# Reading an antibody interface on a sulfur carrier protein, swap by swap

The target is the molybdopterin synthase sulfur carrier subunit from Actinomycetota, a small protein that carries sulfur for building the molybdenum cofactor. The binder is an antibody Fv, a heavy-chain and a light-chain variable domain.

Target sequence: MQISYYAGAADAAGLETEQLDADQLTVTELIGMLGTLHDGLAPVLTRCSLLVDGQRVDDPEELISAGSRIDVLPPFAGG

Starting binder sequence: VH: QVQLKQSGPGLVQPGGSLSITCTVSGFSLTNYMIHWVRQSPGKGLEWLGVILQGGDTKYNTPFTSRLSINKDNSKSQVFFKMNSLQSNDTAIYYCARDARPYVPVAEYWGQGTLVTVSA VL: DIQMTQSPVILSVSPGERVSFSCRASQSVLEVLHWYQQRTNGSPRLLIKYASTLVSGIPSRFSGSGSGTDFTLSINSVESEDIADYYCQQTLYIPFTFGAGTKLELK

Every structure here is a computed model, and every verdict on binding is drawn from those models, not from a measurement. Binder residues carry the prefix H: or L:, numbered sequentially along each chain; target residues are always called target residues.

The binder sits on a mostly helical face of the target. Greasy and small residues fill its middle: target Ile31, Gly32, Met33, Thr36, Ala42, Pro43 and Thr46. Charge lies around them, notably target Glu29 and Asp39. In the starting model, H:Arg100 forms a salt bridge with target Glu29 and H:Lys58 forms one with target Asp39, and the side chain of each also hydrogen-bonds to the target backbone, at Gln24 and Leu37 respectively. The light chain covers the other side with L:Leu30, L:Tyr50, L:Leu92 and L:Tyr93, among others.

Each trial changes one or two residues in the best design so far, the parent. A swap is carried forward only if the new design is predicted to bind better.

## Trial 1: H:Pro104 to leucine

Evaluate leucine in place of H:Pro104, in the third heavy-chain loop: better binder, worse binder, or equivalent? Better binder, by prediction, and it becomes the new parent. The proline rests against target Gly32. The leucine reaches target Met33 and Thr36 instead, while H:Met33 moves its contact from target Thr36 to target Met33. L:Leu92 loses its contact with target Ala42, so the gain is not free. A likely reason is that leucine offers a larger, flexible greasy side chain to a greasy patch.

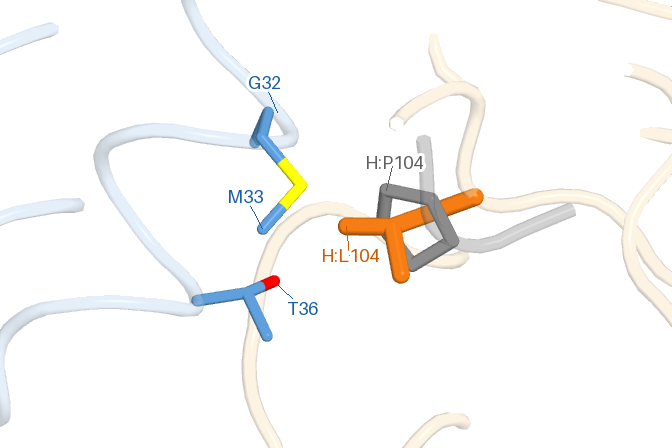
Leucine in place of H:Pro104, with the old side chain in gray, the new one in orange, and target Gly32, Met33 and Thr36 in blue. The close-ups each come from a single predicted structure, whose polar contacts are dashed; the text counts only contacts that most of the models share.

## Trial 2: H:Asp98 to alanine, with L:Tyr93 to phenylalanine

Does pairing alanine in place of H:Asp98 with phenylalanine in place of L:Tyr93 compromise recognition of the target? No, recognition is predicted to improve, and both swaps are carried forward. H:98, in the third heavy-chain loop, has no steady target contact before or after. L:93, in the third light-chain loop, keeps its packing on target Ala42 and Pro43 but gives up a polar hydroxyl. Nearby, H:Leu104 adds target Gly32 to its contacts and L:Leu92 regains target Ala42. Since the swaps arrive together, the gain can't yet be assigned to either.

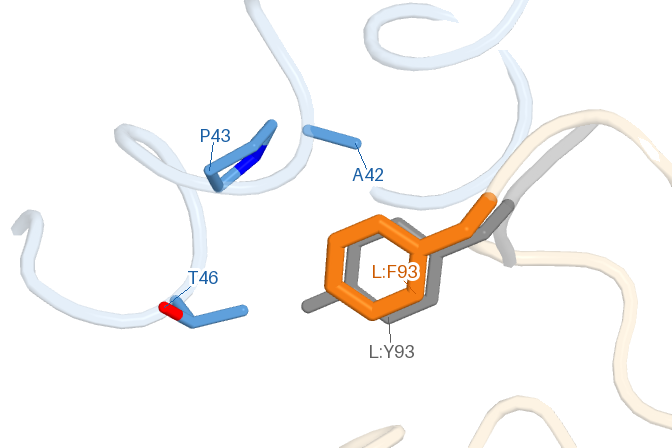
Phenylalanine in place of L:Tyr93, near target Ala42, Pro43 and Thr46.

## Trial 3: L:Phe93 to tryptophan

Will tryptophan in place of L:Phe93 let the binder engage the target more strongly? No, far less strongly, the models predict, so the parent stays. Tryptophan keeps target Ala42 and Pro43 and adds target Thr46, which looks like a gain on paper. But L:Leu92 next door shifts from target Ala42 to target Ile31. The larger ring system may be too bulky for this spot, disturbing its neighbors more than its extra contact repays.

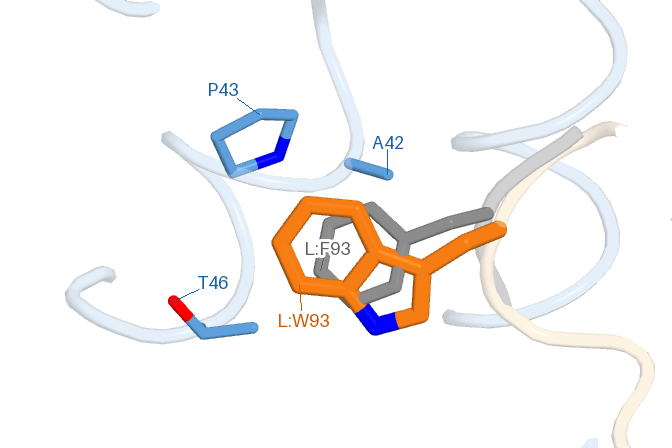
Tryptophan in place of L:Phe93, near target Ala42, Pro43 and Thr46.

## Trial 4: L:Leu92 to phenylalanine

Is the variant with phenylalanine in place of L:Leu92 a stronger binder than the parent? No, it is predicted to be much weaker, and it is set aside. The leucine, in the third light-chain loop, packs on target Ala42. The phenylalanine touches more: target Ile31, Gly32, Ala42 and Thr46. Meanwhile H:Leu104 loses target Gly32 and L:Leu30 loses target Ile31. The aromatic ring seems to take space its neighbors were using, so a longer contact list comes with a poorer prediction.

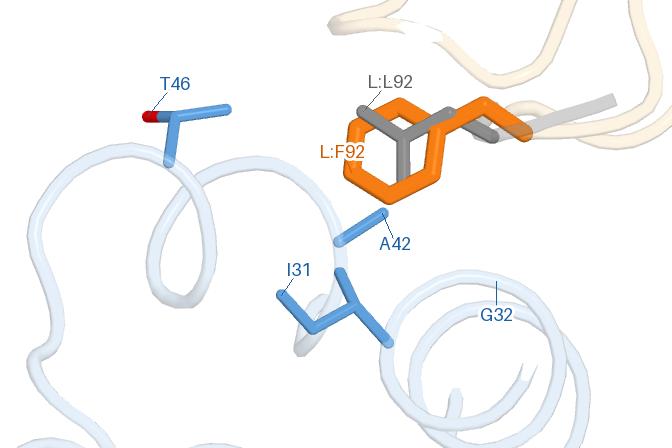
Phenylalanine in place of L:Leu92, near target Ile31, Gly32, Ala42 and Thr46.

## Trial 5: L:Leu92 to threonine

Tell me whether the variant with threonine in place of L:Leu92 gains or loses affinity for the target. It loses affinity, and the predicted drop is large; the parent stands. The leucine's packing on target Ala42 has no dependable replacement, because the model doesn't settle where the threonine side chain sits. Threonine is smaller and more polar than leucine, which probably suits this greasy contact poorly.

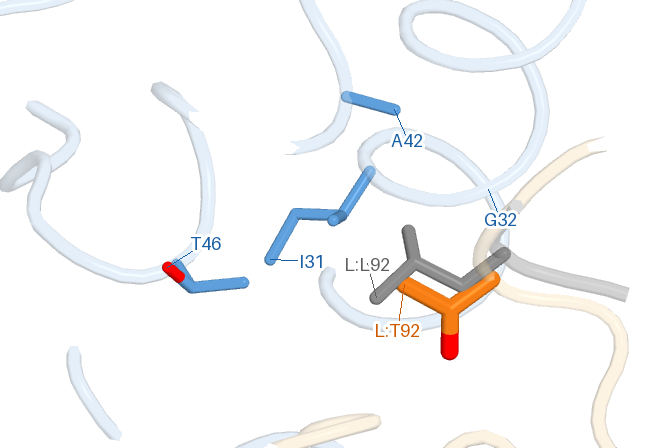
Threonine in place of L:Leu92, near target Ile31, Gly32, Ala42 and Thr46.

## Trial 6: H:Pro101 to phenylalanine

Is the variant with phenylalanine in place of H:Pro101 predicted to be the better binder here? No, it is predicted to be far worse, and the swap is dropped. This proline, in the third heavy-chain loop, only grazes target Leu25, so little direct contact is at stake. The phenylalanine has no reliably placed position in the model. One plausible reason is that proline's rigid ring helps hold the loop in shape, with H:Arg100 and H:Tyr102 on either side of it.

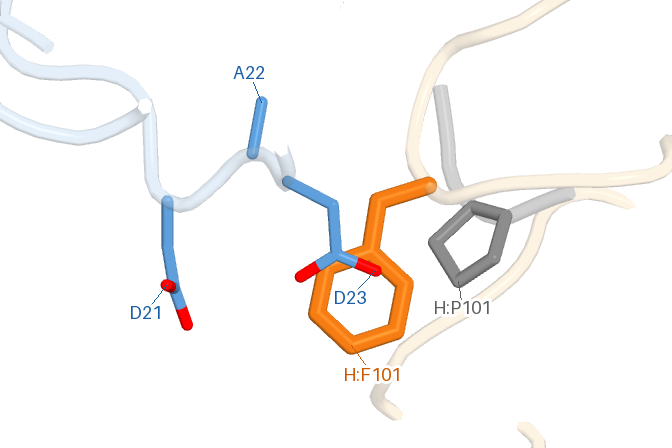
Phenylalanine in place of H:Pro101, near target Asp21, Ala22 and Asp23.

## Trial 7: H:Leu104 to tyrosine, with L:Thr91 to serine

Evaluate tyrosine in place of H:Leu104 together with serine in place of L:Thr91: better binder, worse binder, or equivalent? Worse binder, by prediction, so neither swap is kept. The tyrosine gains a hydrogen bond to target Thr36 and still packs there, but it gives up target Gly32 and Met33. L:91, in the third light-chain loop, makes only marginal contact with target Gly32 and Thr36 either way. Farther off, H:Lys58 loses its salt bridge with target Asp39. The lost greasy packing and lost charge pairing may outweigh the new hydrogen bond, though the pair can't be separated here.

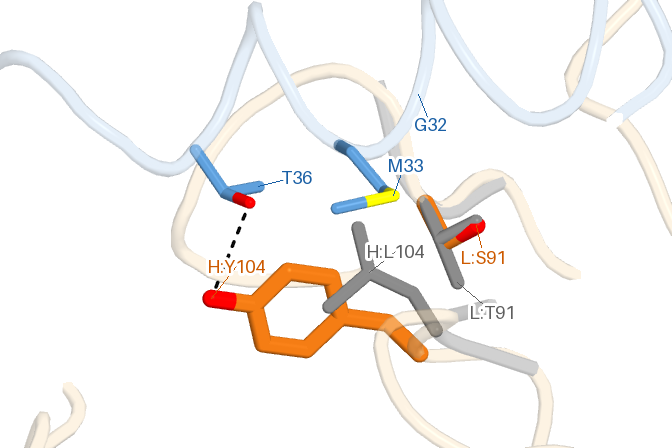
Tyrosine in place of H:Leu104 and serine in place of L:Thr91, near target Gly32, Met33 and Thr36.

## Trial 8: L:Phe93 to tyrosine

Does tyrosine in place of L:Phe93 compromise recognition of the target? Yes, recognition is predicted to be compromised, and the phenylalanine stays. Both rings pack on target Ala42 and Pro43, but with tyrosine L:Leu92 loses target Ala42 again. The added hydroxyl has no polar partner on the target in the model, which may be its cost in greasy surroundings. This trial puts back one half of the pair from trial 2, so it suggests that phenylalanine contributed to that gain. The share due to H:Ala98 remains open.

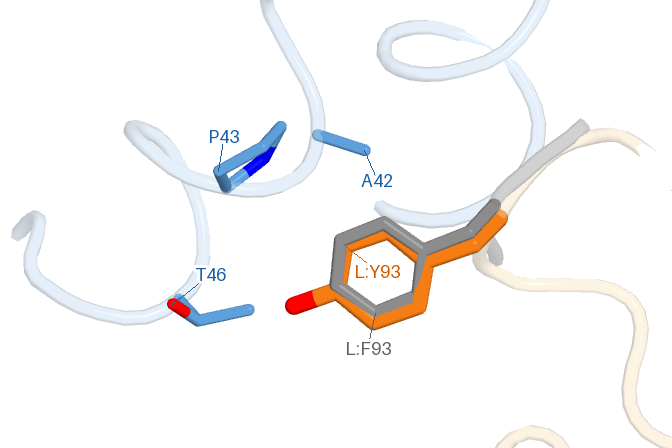
Tyrosine in place of L:Phe93, near target Ala42, Pro43 and Thr46.

## Trial 9: L:Ser52 to glycine

Will glycine in place of L:Ser52 let the binder engage the target more strongly? No, about as strongly, by prediction, and the parent is unchanged. The serine, in the second light-chain loop, hydrogen-bonds to target Glu61. Glycine has no side chain to do so and makes no steady contact. This hydrogen bond appears to add little to the predicted binding.

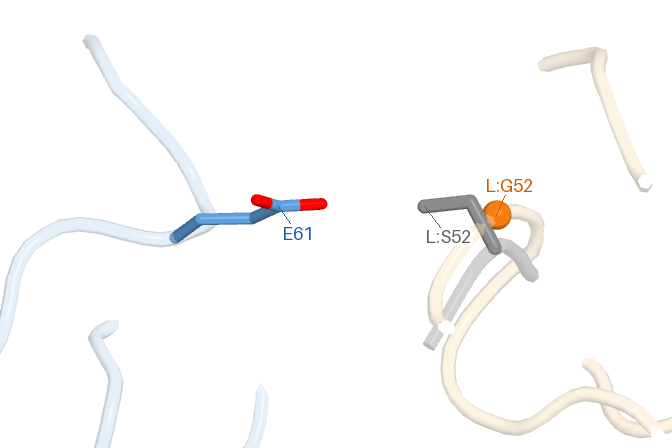
Glycine in place of L:Ser52, near target Glu61.

## Trial 10: L:Glu31 to phenylalanine

Is the variant with phenylalanine in place of L:Glu31 a stronger binder than the parent? No, the two are predicted to be equivalent, so the glutamate stays. In the first light-chain loop, both side chains pack on target Pro60. Trading a charged side chain for an aromatic one changes the chemistry completely yet leaves the contact as it was, which suggests this position is tolerant.

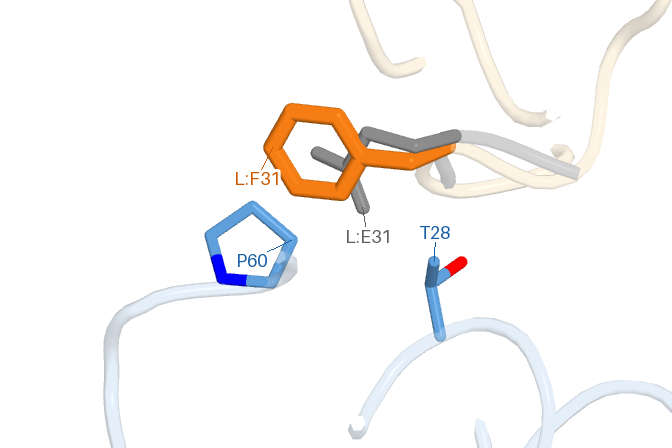
Phenylalanine in place of L:Glu31, near target Thr28 and Pro60.

## Trial 11: L:Tyr50 to phenylalanine

Tell me whether the variant with phenylalanine in place of L:Tyr50 gains or loses affinity for the target. Neither; predicted affinity is essentially unchanged, and the parent keeps its tyrosine. This residue, in the second light-chain loop, packs on target Thr28 and Glu29 with or without the hydroxyl. The ring probably does the work, since the hydroxyl makes no hydrogen bond to the target in the model.

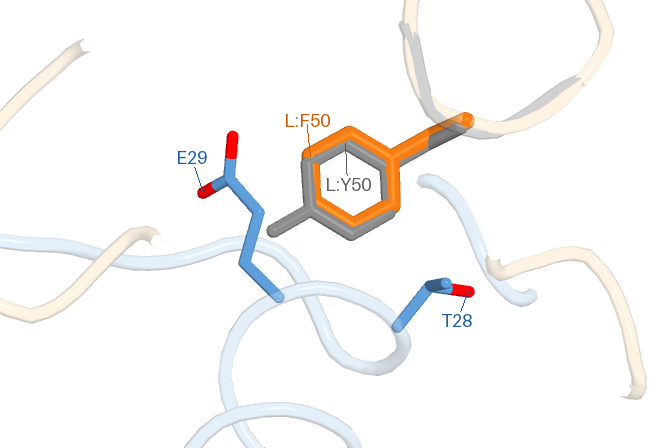
Phenylalanine in place of L:Tyr50, near target Thr28 and Glu29.

## Trial 12: H:Leu104 to valine

Is the variant with valine in place of H:Leu104 predicted to be the better binder here? Yes, far better, and it becomes the new parent. The direct contacts actually shrink: leucine packs on target Gly32, Met33 and Thr36, valine on target Met33 alone. At the same time L:Phe93 adds target Thr46 to its packing. A compact greasy side chain may fit better here, but the contacts don't fully explain so large a gain.

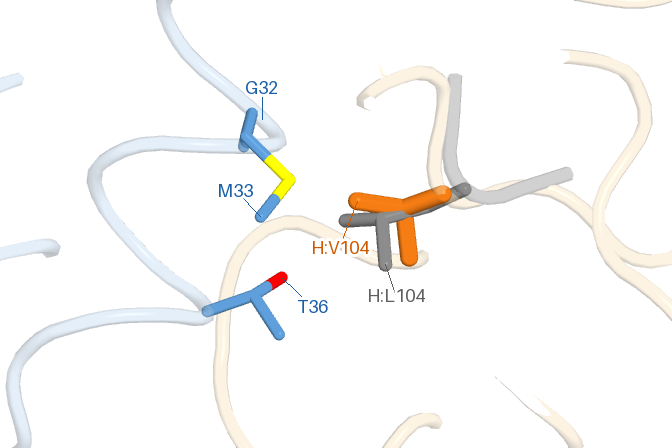
Valine in place of H:Leu104, near target Gly32, Met33 and Thr36.

## Trial 13: L:Leu92 to asparagine

Evaluate asparagine in place of L:Leu92: better binder, worse binder, or equivalent? Worse binder, and by a wide predicted margin, so the leucine remains. In the current parent it packs on both target Ile31 and target Ala42. The asparagine has no clearly defined position. It puts a polar group where the target offers greasy surface, a likely reason for the loss.

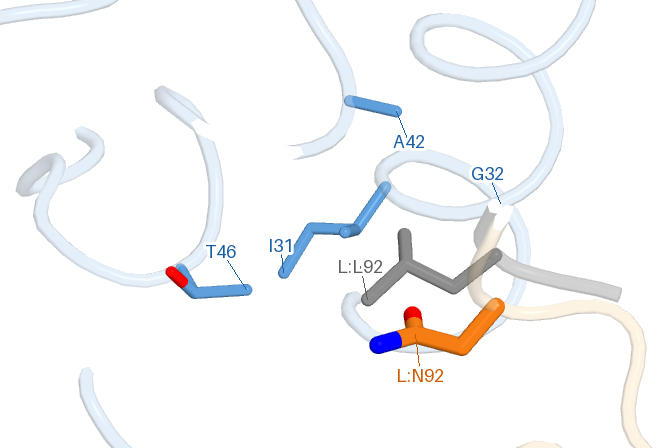
Asparagine in place of L:Leu92, near target Ile31, Gly32, Ala42 and Thr46.

## Trial 14: L:Glu31 to arginine, with L:Thr91 to tyrosine

Does arginine in place of L:Glu31, combined with tyrosine in place of L:Thr91, compromise recognition of the target? Yes, the prediction is that recognition suffers badly, and both swaps are rejected. The arginine keeps target Pro60 and gains a salt bridge with target Glu61, as opposite charges can. The tyrosine still only brushes target Gly32 and Thr36. The much bulkier side chain at L:91 could be the problem, but no single-swap test separates the two, and the contacts show no clear cause.

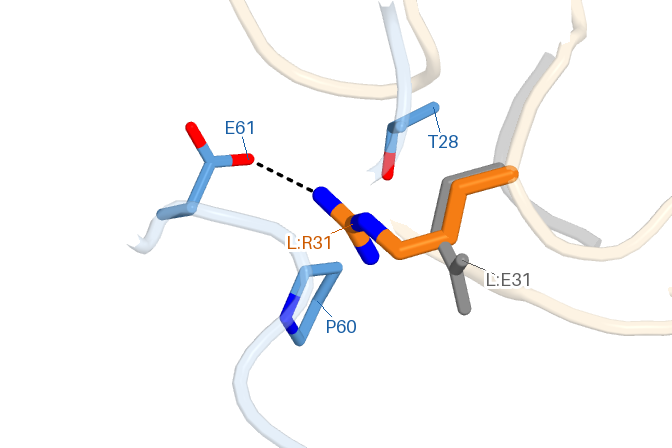
Arginine in place of L:Glu31, near target Thr28, Pro60 and Glu61.

## Trial 15: H:Asp56 to glutamate

Will glutamate in place of H:Asp56 let the binder engage the target more strongly? No, about as strongly, according to the models, and the aspartate stays. This residue, in the second heavy-chain loop, makes no steady target contact in either form. The swap keeps the negative charge and only lengthens the side chain, so a neutral result is unsurprising.

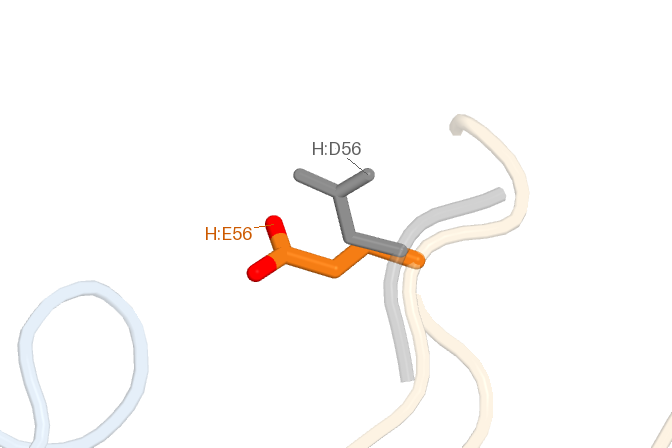
Glutamate in place of H:Asp56, with no target residue close enough to be drawn.

## Trial 16: H:Tyr102 to tryptophan

Is the variant with tryptophan in place of H:Tyr102 a stronger binder than the parent? No, it is predicted to be equivalent, so the tyrosine is retained. In the third heavy-chain loop, the tyrosine packs on target Leu20, Asp21, Ala22 and Met33. Tryptophan keeps all four, adds target Leu37, and hydrogen-bonds to the backbone of target Asp21. Either large aromatic side chain seems to serve, and the extra contacts bring no predicted advantage.

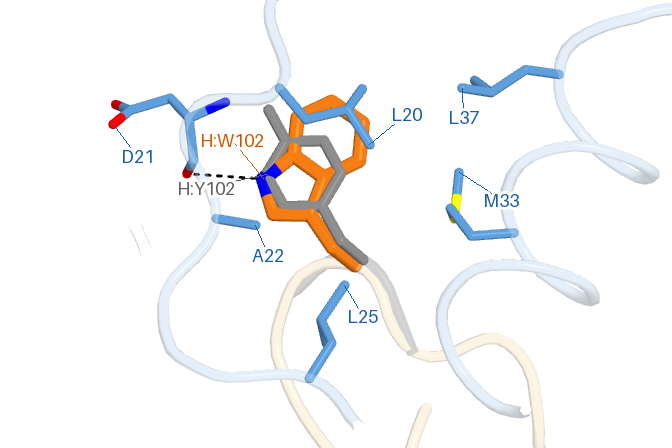
Tryptophan in place of H:Tyr102, near target Leu20, Asp21, Ala22, Leu25, Met33 and Leu37.

## Trial 17: H:Val103 to alanine

Tell me whether the variant with alanine in place of H:Val103 gains or loses affinity for the target. It loses affinity, with a large predicted drop, and the valine stays. In the third heavy-chain loop, the valine packs on target Glu29, while the shorter alanine hardly reaches it. H:Tyr102 gains a hydrogen bond to the backbone of target Asp21, which evidently doesn't compensate in the prediction. The lost bulk is the probable reason.

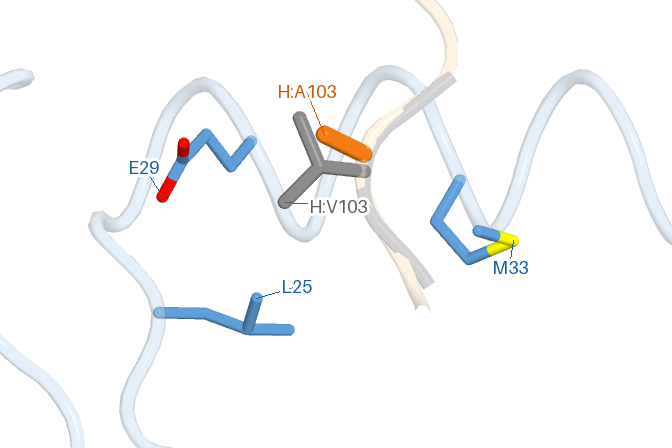
Alanine in place of H:Val103, near target Leu25, Glu29 and Met33.

## The design that comes out ahead

The best design overall is the one from trial 12. It carries valine at H:104, alanine at H:98 and phenylalanine at L:93, and it is predicted to bind far better than the starting design.

Final binder sequence: VH: QVQLKQSGPGLVQPGGSLSITCTVSGFSLTNYMIHWVRQSPGKGLEWLGVILQGGDTKYNTPFTSRLSINKDNSKSQVFFKMNSLQSNDTAIYYCARAARPYVVVAEYWGQGTLVTVSA VL: DIQMTQSPVILSVSPGERVSFSCRASQSVLEVLHWYQQRTNGSPRLLIKYASTLVSGIPSRFSGSGSGTDFTLSINSVESEDIADYYCQQTLFIPFTFGAGTKLELK

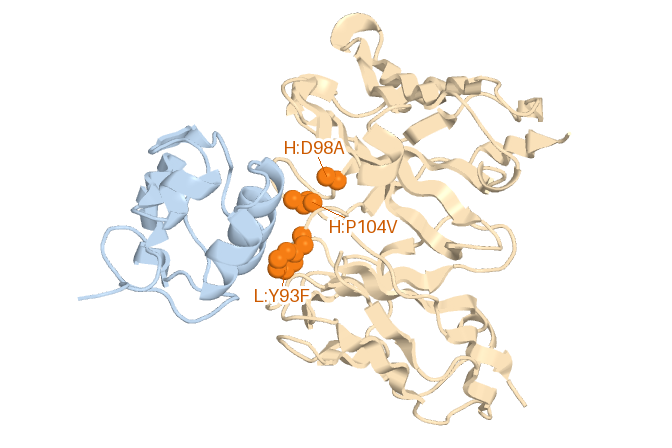
The whole final complex, with the target in pale blue, the binder in pale orange, and the side chains that differ from the start as orange spheres.

## What this target wants from a binder

The predictions favor a snug, greasy center. At H:104, facing target Met33, they favor a compact aliphatic side chain: leucine improves on proline, and valine improves greatly on leucine. Tyrosine there fares worse, though it was tried only alongside a second swap. At H:103, valine is favored over alanine beside target Glu29.

On the light chain, L:92 calls for leucine against target Ile31 and Ala42. Phenylalanine, threonine and asparagine are all predicted to be far worse, so both an aromatic ring and a more polar side chain are best avoided. L:93 favors phenylalanine against target Ala42, Pro43 and Thr46; tyrosine costs some predicted binding and tryptophan much more.

H:102 wants a large aromatic side chain, and tyrosine and tryptophan do equally well. H:101 is best left as proline, at least in preference to phenylalanine. H:Arg100 and H:Lys58 pair with target Glu29 and Asp39 in the final model. Neither was varied, so keeping them is sensible caution, not a tested rule.

Other positions look forgiving. L:50 accepts tyrosine or phenylalanine, L:52 accepts serine or glycine, H:56 accepts aspartate or glutamate, and L:31 accepts glutamate or phenylalanine. Arginine at L:31 and tyrosine at L:91 failed only as a pair, so which one is to blame stays unknown, as does the worth of alanine at H:98.

The broader lesson is to be wary of counting contacts. Several swaps here touch more of the target and are still predicted to bind no better, or much worse. In this crowded center, the predictions reward side chains that fit alongside their neighbors.